# Side-chain replacements in a minibinder against NifB

The target is the FeMo cofactor biosynthesis protein NifB.

Target sequence: MVLVSIRVAVASNDGKYVNQHFGHAQQFLIFDVDLDGAYEFLELRKNVLSCKGGESNENERMETLKIIKDCDAVVVSRIGQGAANFLVSHGIKPYMIPDFIDNALEKLTKD

Starting binder sequence: MSEDERKEIKVREMLDRAMELGERGDEESKEEFKEVMAEIFRLMRKIKDHKRSSRLQLEALVVLVKWAENN

Backbone model:
Amino acid sequence: MVLVSIRVAVASNDGKYVNQHFGHAQQFLIFDVDLDGAYEFLELRKNVLSCKGGESNENERMETLKIIKDCDAVVVSRIGQGAANFLVSHGIKPYMIPDFIDNALEKLTKD
Amino acid sequence: MSEDERKEIKVREMLDRAMELGERGDEESKEEFKEVMAEIFRLMRKIKDHKRSSRLQLEALVVLVKWAENN
Repeated sequence: MVLVSIRVAVASNDGKYVNQHFGHAQQFLIFDVDLDGAYEFLELRKNVLSCKGGESNENERMETLKIIKDCDAVVVSRIGQGAANFLVSHGIKPYMIPDFIDNALEKLTKD
Repeated sequence: MSEDERKEIKVREMLDRAMELGERGDEESKEEFKEVMAEIFRLMRKIKDHKRSSRLQLEALVVLVKWAENN
């Protein structure tokens, strides 16, 4: 049986906690997560626009999209409504789960 | 001892080695760090118990992220 998995980008700067706001995320940790809650870390991707900081604008959102465009979901501590709508319009579901990464991925699979 | 337990012991030994390498600053140590980390992730993918694998992956991620800050 082929298990369905989704690709998830996690905004974390310490590898432990979902602690980065979408607009300030300097990197994303990329996981493949199956529906049973099992996951595999794939890679760390640096976000080049994080050098400027601040609230994301349309150009910054497009640059971040290029980094996570292959992902089905992104997990962050916070996200503004404009950025959330932008991600949804491009097929990426945003989740606000400020928790340990393990817990956040588990919660994501239970919805 | 189960196969998953043997793999976890090996992963933890390799993580100790990776942390030692990460404290050095020379190019040979940076190269070995990457090789050791790649092998750690490869080995963890073979662990059948998903909860054990998940905990180990997160421990390895902390080491990798800390190293990446300076490299």

All structures and binding outcomes here are computed predictions, and none has been measured.

## Round 1: Positions 41 and 45

Replacing F with H at position 41 and R with L at position 45 makes the binder rank worse than the starting design, which remains the reference, or best design so far. In the reference, these helix 2 residues meet a target strand: binder F41 rests against target F41, and R45 forms a salt bridge with target E40. The variant cannot be placed reliably, so contacts cannot explain the result.

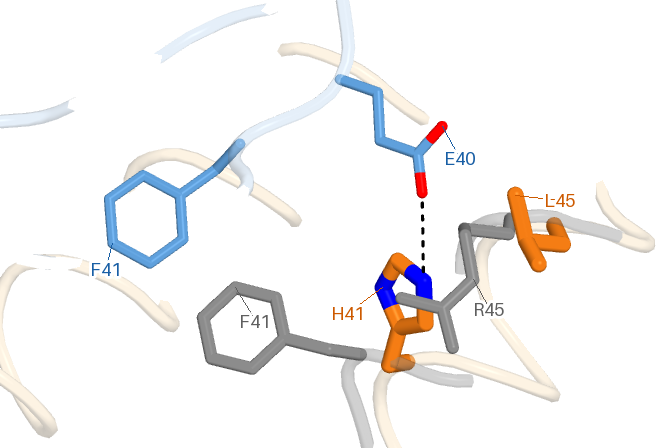
F to H at position 41 and R to L at position 45 near target E40 and F41, with old side chains gray, new ones orange and target residues blue. Here and below, any dashes link polar atoms that lie close in one sampled model; the description keeps to bonds found in a majority of the models.

## Round 2: Positions 41 and 57

Together, F to Y at position 41 and Q to R at position 57 are expected to hurt, and neither is kept. Binder Q57, in helix 3, normally hydrogen bonds to the backbone of target Y39 and F41. A longer, charged side chain could disturb that arrangement, but again there is no dependable model of the complex.

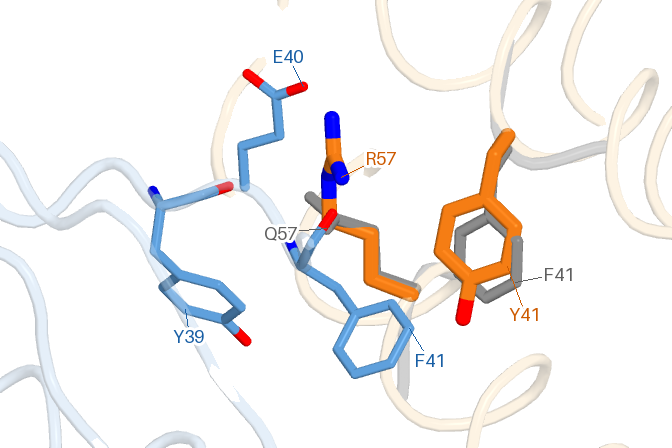
F to Y at position 41 and Q to R at position 57, overlaid on the reference pose beside target Y39, E40 and F41.

## Round 3: Position 61

With L to V at position 61, the design ranks far better and becomes the reference. Leucine in this helix 3 position touches target F31 and F41, whereas valine touches L29 and F41. Binder L58 now reaches target F31 and Y39, although Q57 loses its bond to the Y39 backbone. The shorter side chain probably lets the helix settle more comfortably against these hydrophobic strand residues.

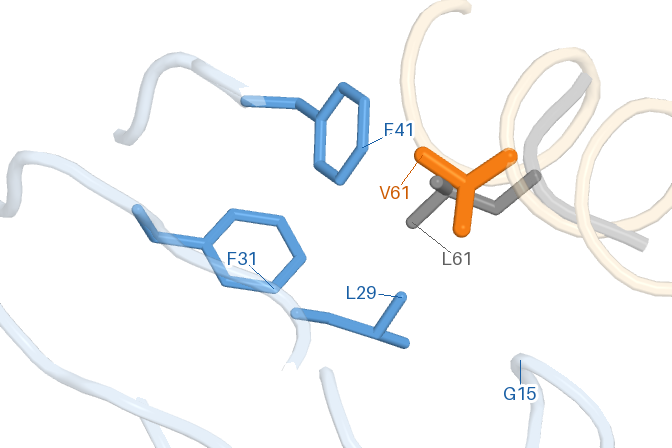
L to V at position 61 among target G15, L29, F31 and F41.

## Round 4: Position 55

The predicted effect of R to D at position 55 is negative, so arginine stays. It only grazes target Y39, and aspartate makes no lasting contact. Further along helix 3, L58 loses target Y39 and V65 loses target L29, suggesting that a peripheral charge reversal can shift the packing.

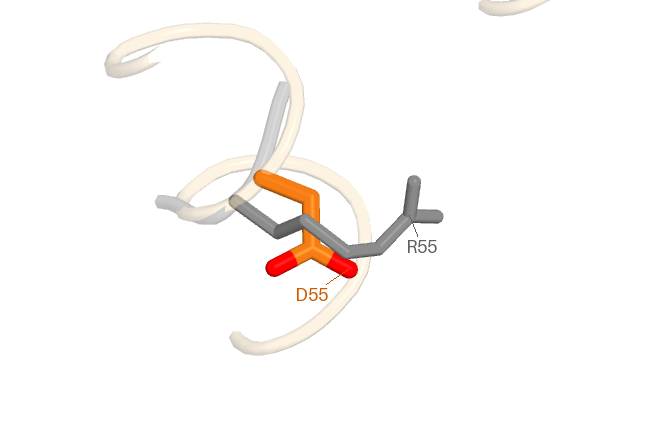
R to D at position 55, with the old binder overlaid on the new pose and no target residue near enough to draw.

## Round 5: Positions 7 and 69

Combining K to L at position 7 with E to N at position 69 leaves the ranking about level, and the reference stands. Position 7, in helix 1, has no persistent target contact with either residue. In helix 3, E69 merely brushes target N13, while asparagine hydrogen bonds to that loop residue's backbone. Binder V65 also gains target G15, without evident benefit.

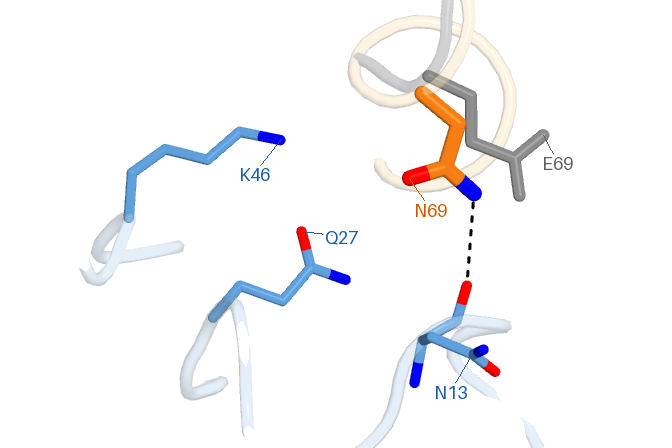
E to N at position 69 near target N13, Q27 and K46.

## Round 6: Position 69

On its own, E to N at position 69 is also about neutral and is not adopted. The bond to the backbone of target N13 forms again. An exposed hydrogen bond often just replaces one with water, which may be why this one adds so little.

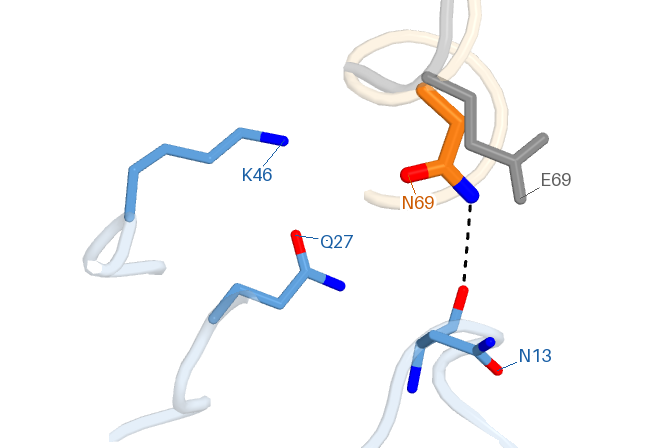
The single replacement E to N at position 69, with target N13, Q27 and K46.

## Round 7: Positions 54 and 69

A design carrying S to N at position 54 and E to N at position 69 ranks far better, and both replacements enter the reference. Binder S54, in helix 3, already lies against target Y39 and bonds to its backbone. Asparagine keeps these contacts and also bonds to the backbone of target G37. Binder Q57 regains its bond to target Y39, N69 bonds to target N13, and V65 meets target G15.

Since N69 alone changes little, N54 is the likely source of the gain. Its amide can both donate and accept hydrogen bonds, which suits the exposed backbone of a strand.

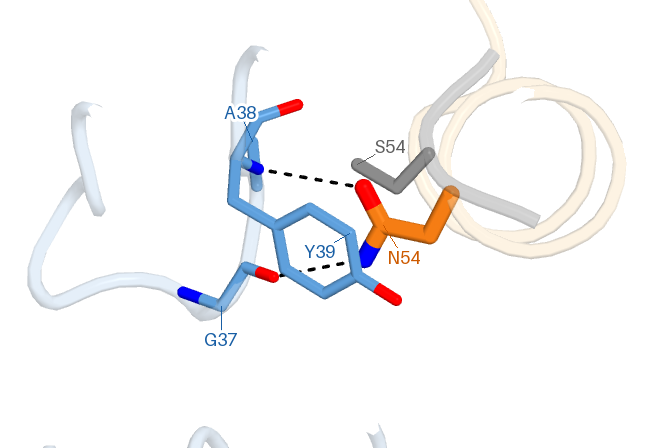
S to N at position 54 alongside target G37, A38 and Y39.

## Round 8: Position 57

Changing Q to R at position 57 is expected to hurt greatly, so glutamine is retained. Arginine lies along target Y39, E40 and F41 and keeps the bond to the Y39 backbone, but loses the one to F41. The added packing apparently cannot substitute for glutamine's amide, perhaps because arginine's side chain only donates hydrogen bonds.

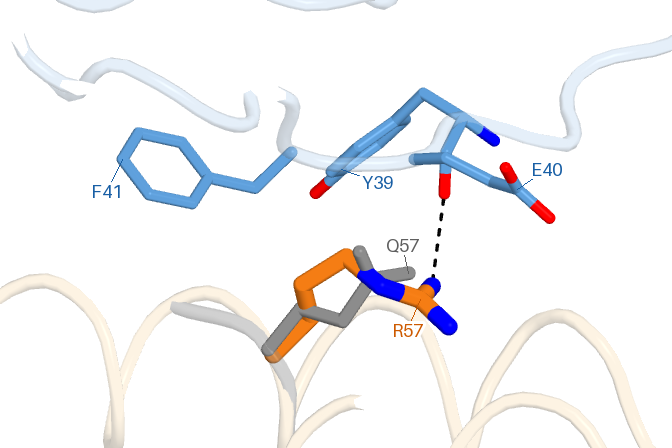
Q to R at position 57 beside target Y39, E40 and F41.

## Round 9: Positions 41 and 65

The pair F to L at position 41 and V to L at position 65 ranks worse and is dropped. Binder L41 still touches target F41, while L65 keeps target D14 and L29 but trades G15 for L44. Binder Q57 gains contact with target E40, and N69 loses its bond to target N13. Either the missing aromatic ring or extra bulk beside the target loop could be responsible.

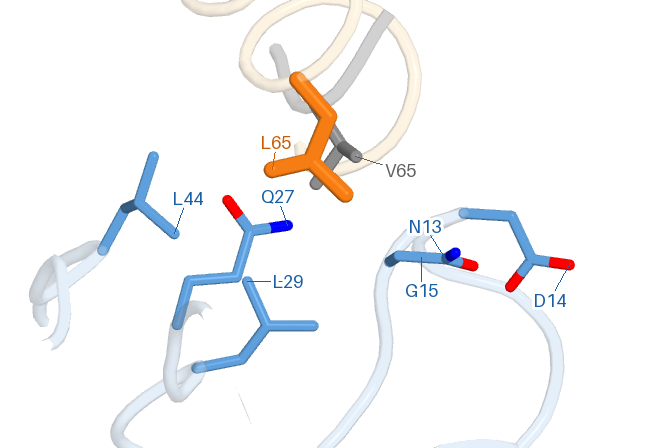
V to L at position 65 among target N13, D14, G15, Q27, L29 and L44.

## Round 10: Positions 61 and 62

For V to A at position 61 with V to T at position 62, the predicted effect is negative, and both valines stay. Alanine keeps target F41 but no longer reaches L29. Threonine preserves the contact with target K16 and adds a bond to the G15 backbone. Neighboring binder residues gain some packing, but Q57 loses its bond to target Y39. Alanine may be too small here, although the replacements are not tested separately.

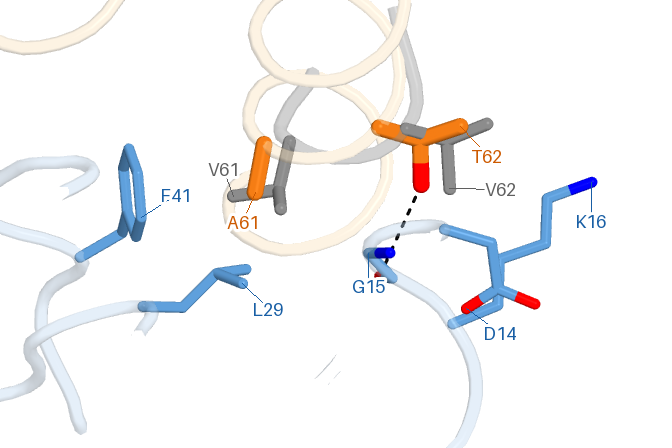
V to A at position 61 and V to T at position 62, with target D14, G15, K16, L29 and F41.

## Round 11: Positions 54 and 61

Introducing N to W at position 54 and V to Y at position 61 gives a design that ranks far worse, leaving the reference in place. No trustworthy pose emerges. Tryptophan lacks the amide that spans the backbone of target G37 and Y39, and tyrosine may crowd target L29 and F41, but these explanations are conjecture.

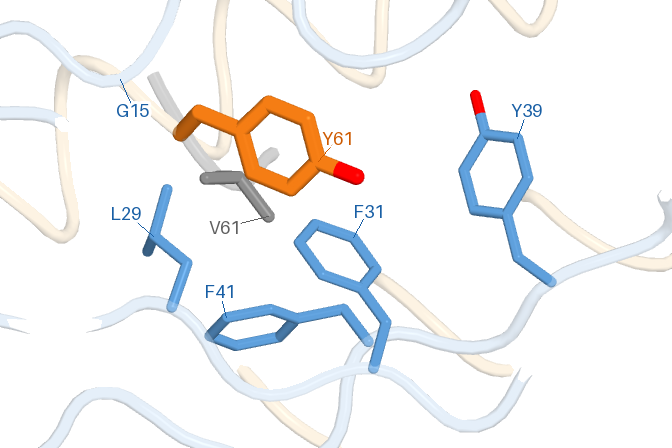
V to Y at position 61 near target G15, L29, F31, Y39 and F41.

## Round 12: Positions 54 and 58

The replacements N to T at position 54 and L to N at position 58 have a strongly negative predicted effect and are set aside. Threonine touches target Y39 but loses the backbone bonds to G37 and Y39. Binder N58 bonds to target Y39, giving up leucine's packing against F31, Y39 and D102. Binder Q57 also loses its bond to the target Y39 backbone. New contacts elsewhere, including a bond from the binder's A68 backbone to target K46, seem unable to offset these losses.

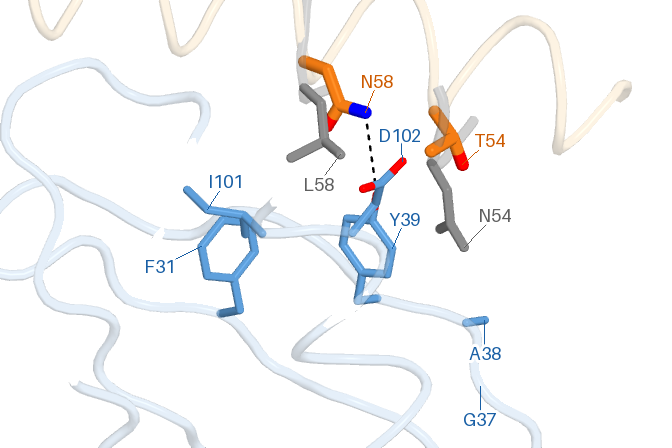
N to T at position 54 and L to N at position 58, with target F31, G37, A38, Y39, I101 and D102.

## Round 13: Positions 45 and 54

With R to H at position 45 and N to M at position 54, the design ranks worse and is not kept. Histidine still touches target E40 and bonds to the backbone of target F41, but the salt bridge disappears. Methionine covers target A38 and Y39 without asparagine's backbone bonds. Either polar loss could outweigh the contacts gained, which include binder L64 with target L44.

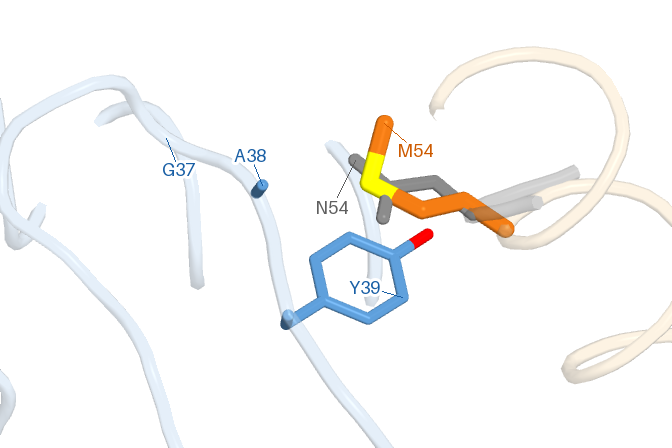
N to M at position 54 next to target G37, A38 and Y39.

## Round 14: Position 69

Exchanging N for Q at position 69 makes little difference to the ranking, so N69 remains. Both amides bond to the backbone of target N13. Binder V65 loses its contact with target G15, which therefore appears dispensable.

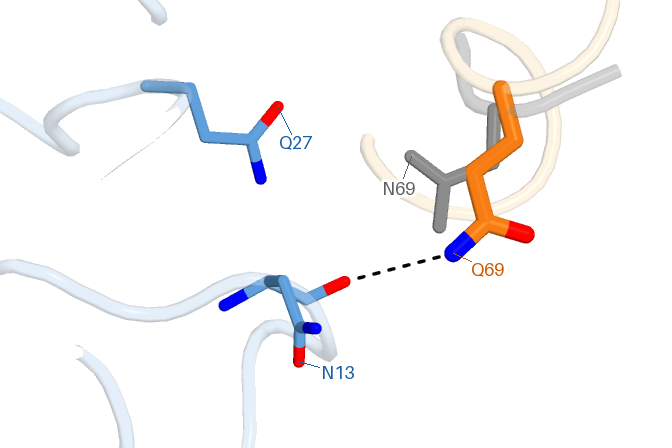
N to Q at position 69 near target N13 and Q27.

## Round 15: Position 62

The predicted effect of V to A at position 62 is roughly neutral, and the reference keeps valine. Alanine still rests against target K16, suggesting that valine's extra methyl groups contribute little at this loop.

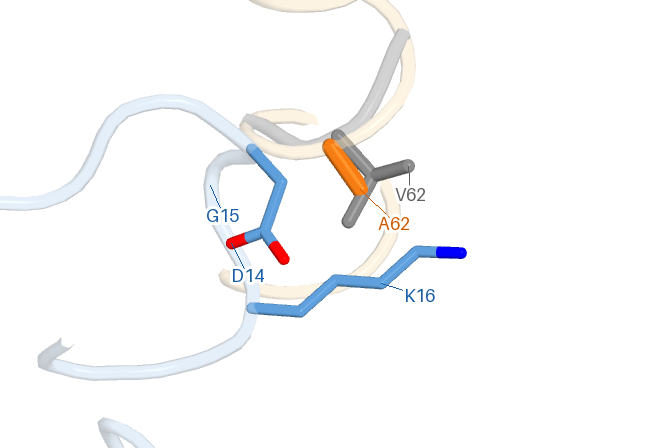
V to A at position 62 beside target D14, G15 and K16.

## Round 16: Positions 41 and 57

Pairing F to S at position 41 with Q to V at position 57 is expected to hurt, and neither is carried forward. Serine loses hold of target F41. Valine cannot make glutamine's hydrogen bonds and only skims target F31, Y39 and F41. Binder R45 also packs less against target E40, and V61 shifts from target L29 to F31. Both replacements remove strand contacts, so either may account for the decline.

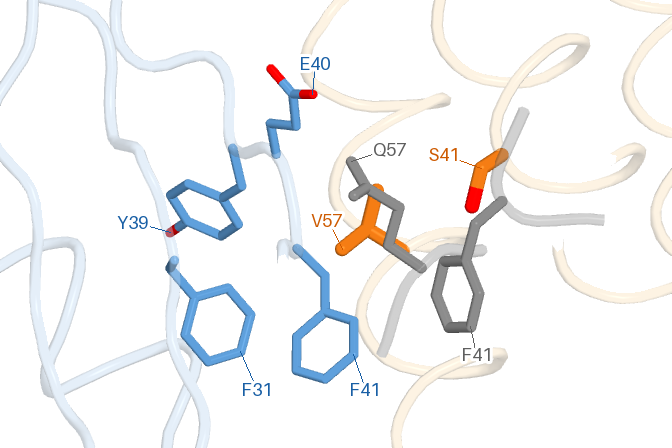
F to S at position 41 and Q to V at position 57, with target F31, Y39, E40 and F41.

## Round 17: Position 65

After V to N at position 65, the design ranks far worse, so valine stays. Valine nestles against target D14, G15 and L29, whereas asparagine bonds to target K46 and the binder adopts a different pose. A nonpolar side chain here plausibly helps keep helix 3 in place.

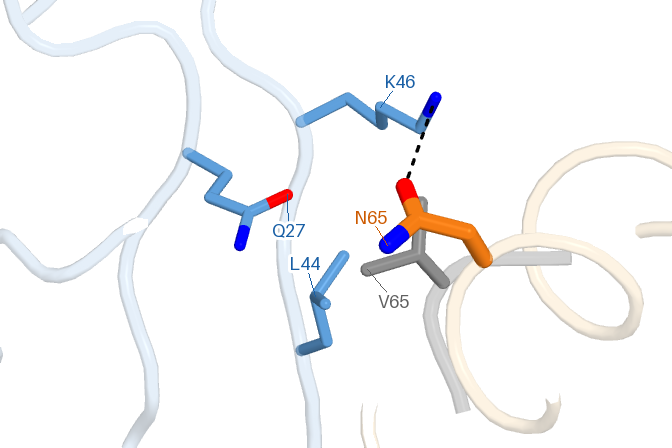
V to N at position 65, with the old binder overlaid on the new pose near target Q27, L44 and K46.

## What this target wants from a binder

The best design overall is the reference from round 7, with S to N at position 54, L to V at position 61 and E to N at position 69. It ranks far better than the start, and its interface is predicted with confidence.

Final binder sequence: MSEDERKEIKVREMLDRAMELGERGDEESKEEFKEVMAEIFRLMRKIKDHKRSNRLQLEAVVVLVKWANNN

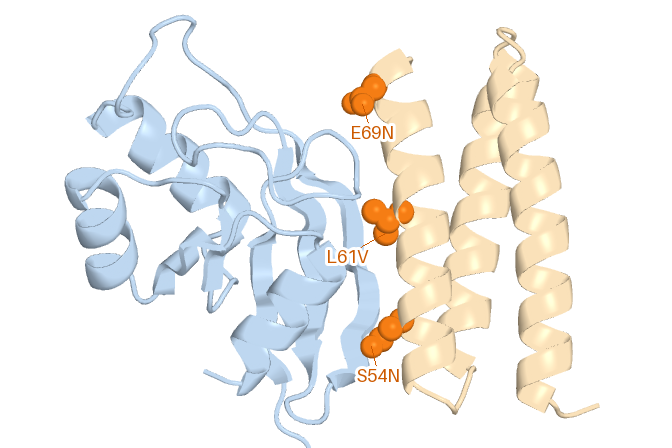
The final complex, with the target pale blue, the binder pale orange and side chains that differ from the start as orange spheres.

The predictions favor a helix that presents amides to the target's strand backbone: N54 for target G37 and Y39, and Q57 for target Y39 and F41. Beside these, they favor modestly sized hydrophobic residues: L58 against target F31, Y39 and D102, V61 against target L29 and F41, and V65 between target L29 and the nearby loop. Binder F41 and L64 cover target F41, and R45 pairs with target E40. The evidence for binder positions 41, 45 and 58 comes only from paired replacements, and L64 is never varied.

Binder position 62 tolerates alanine, and position 69 accepts either amide. The predictions disfavor leucine at 61, arginine at 57, asparagine at 65 and aspartate at 55, and every tested combination that gives up N54 ranks worse.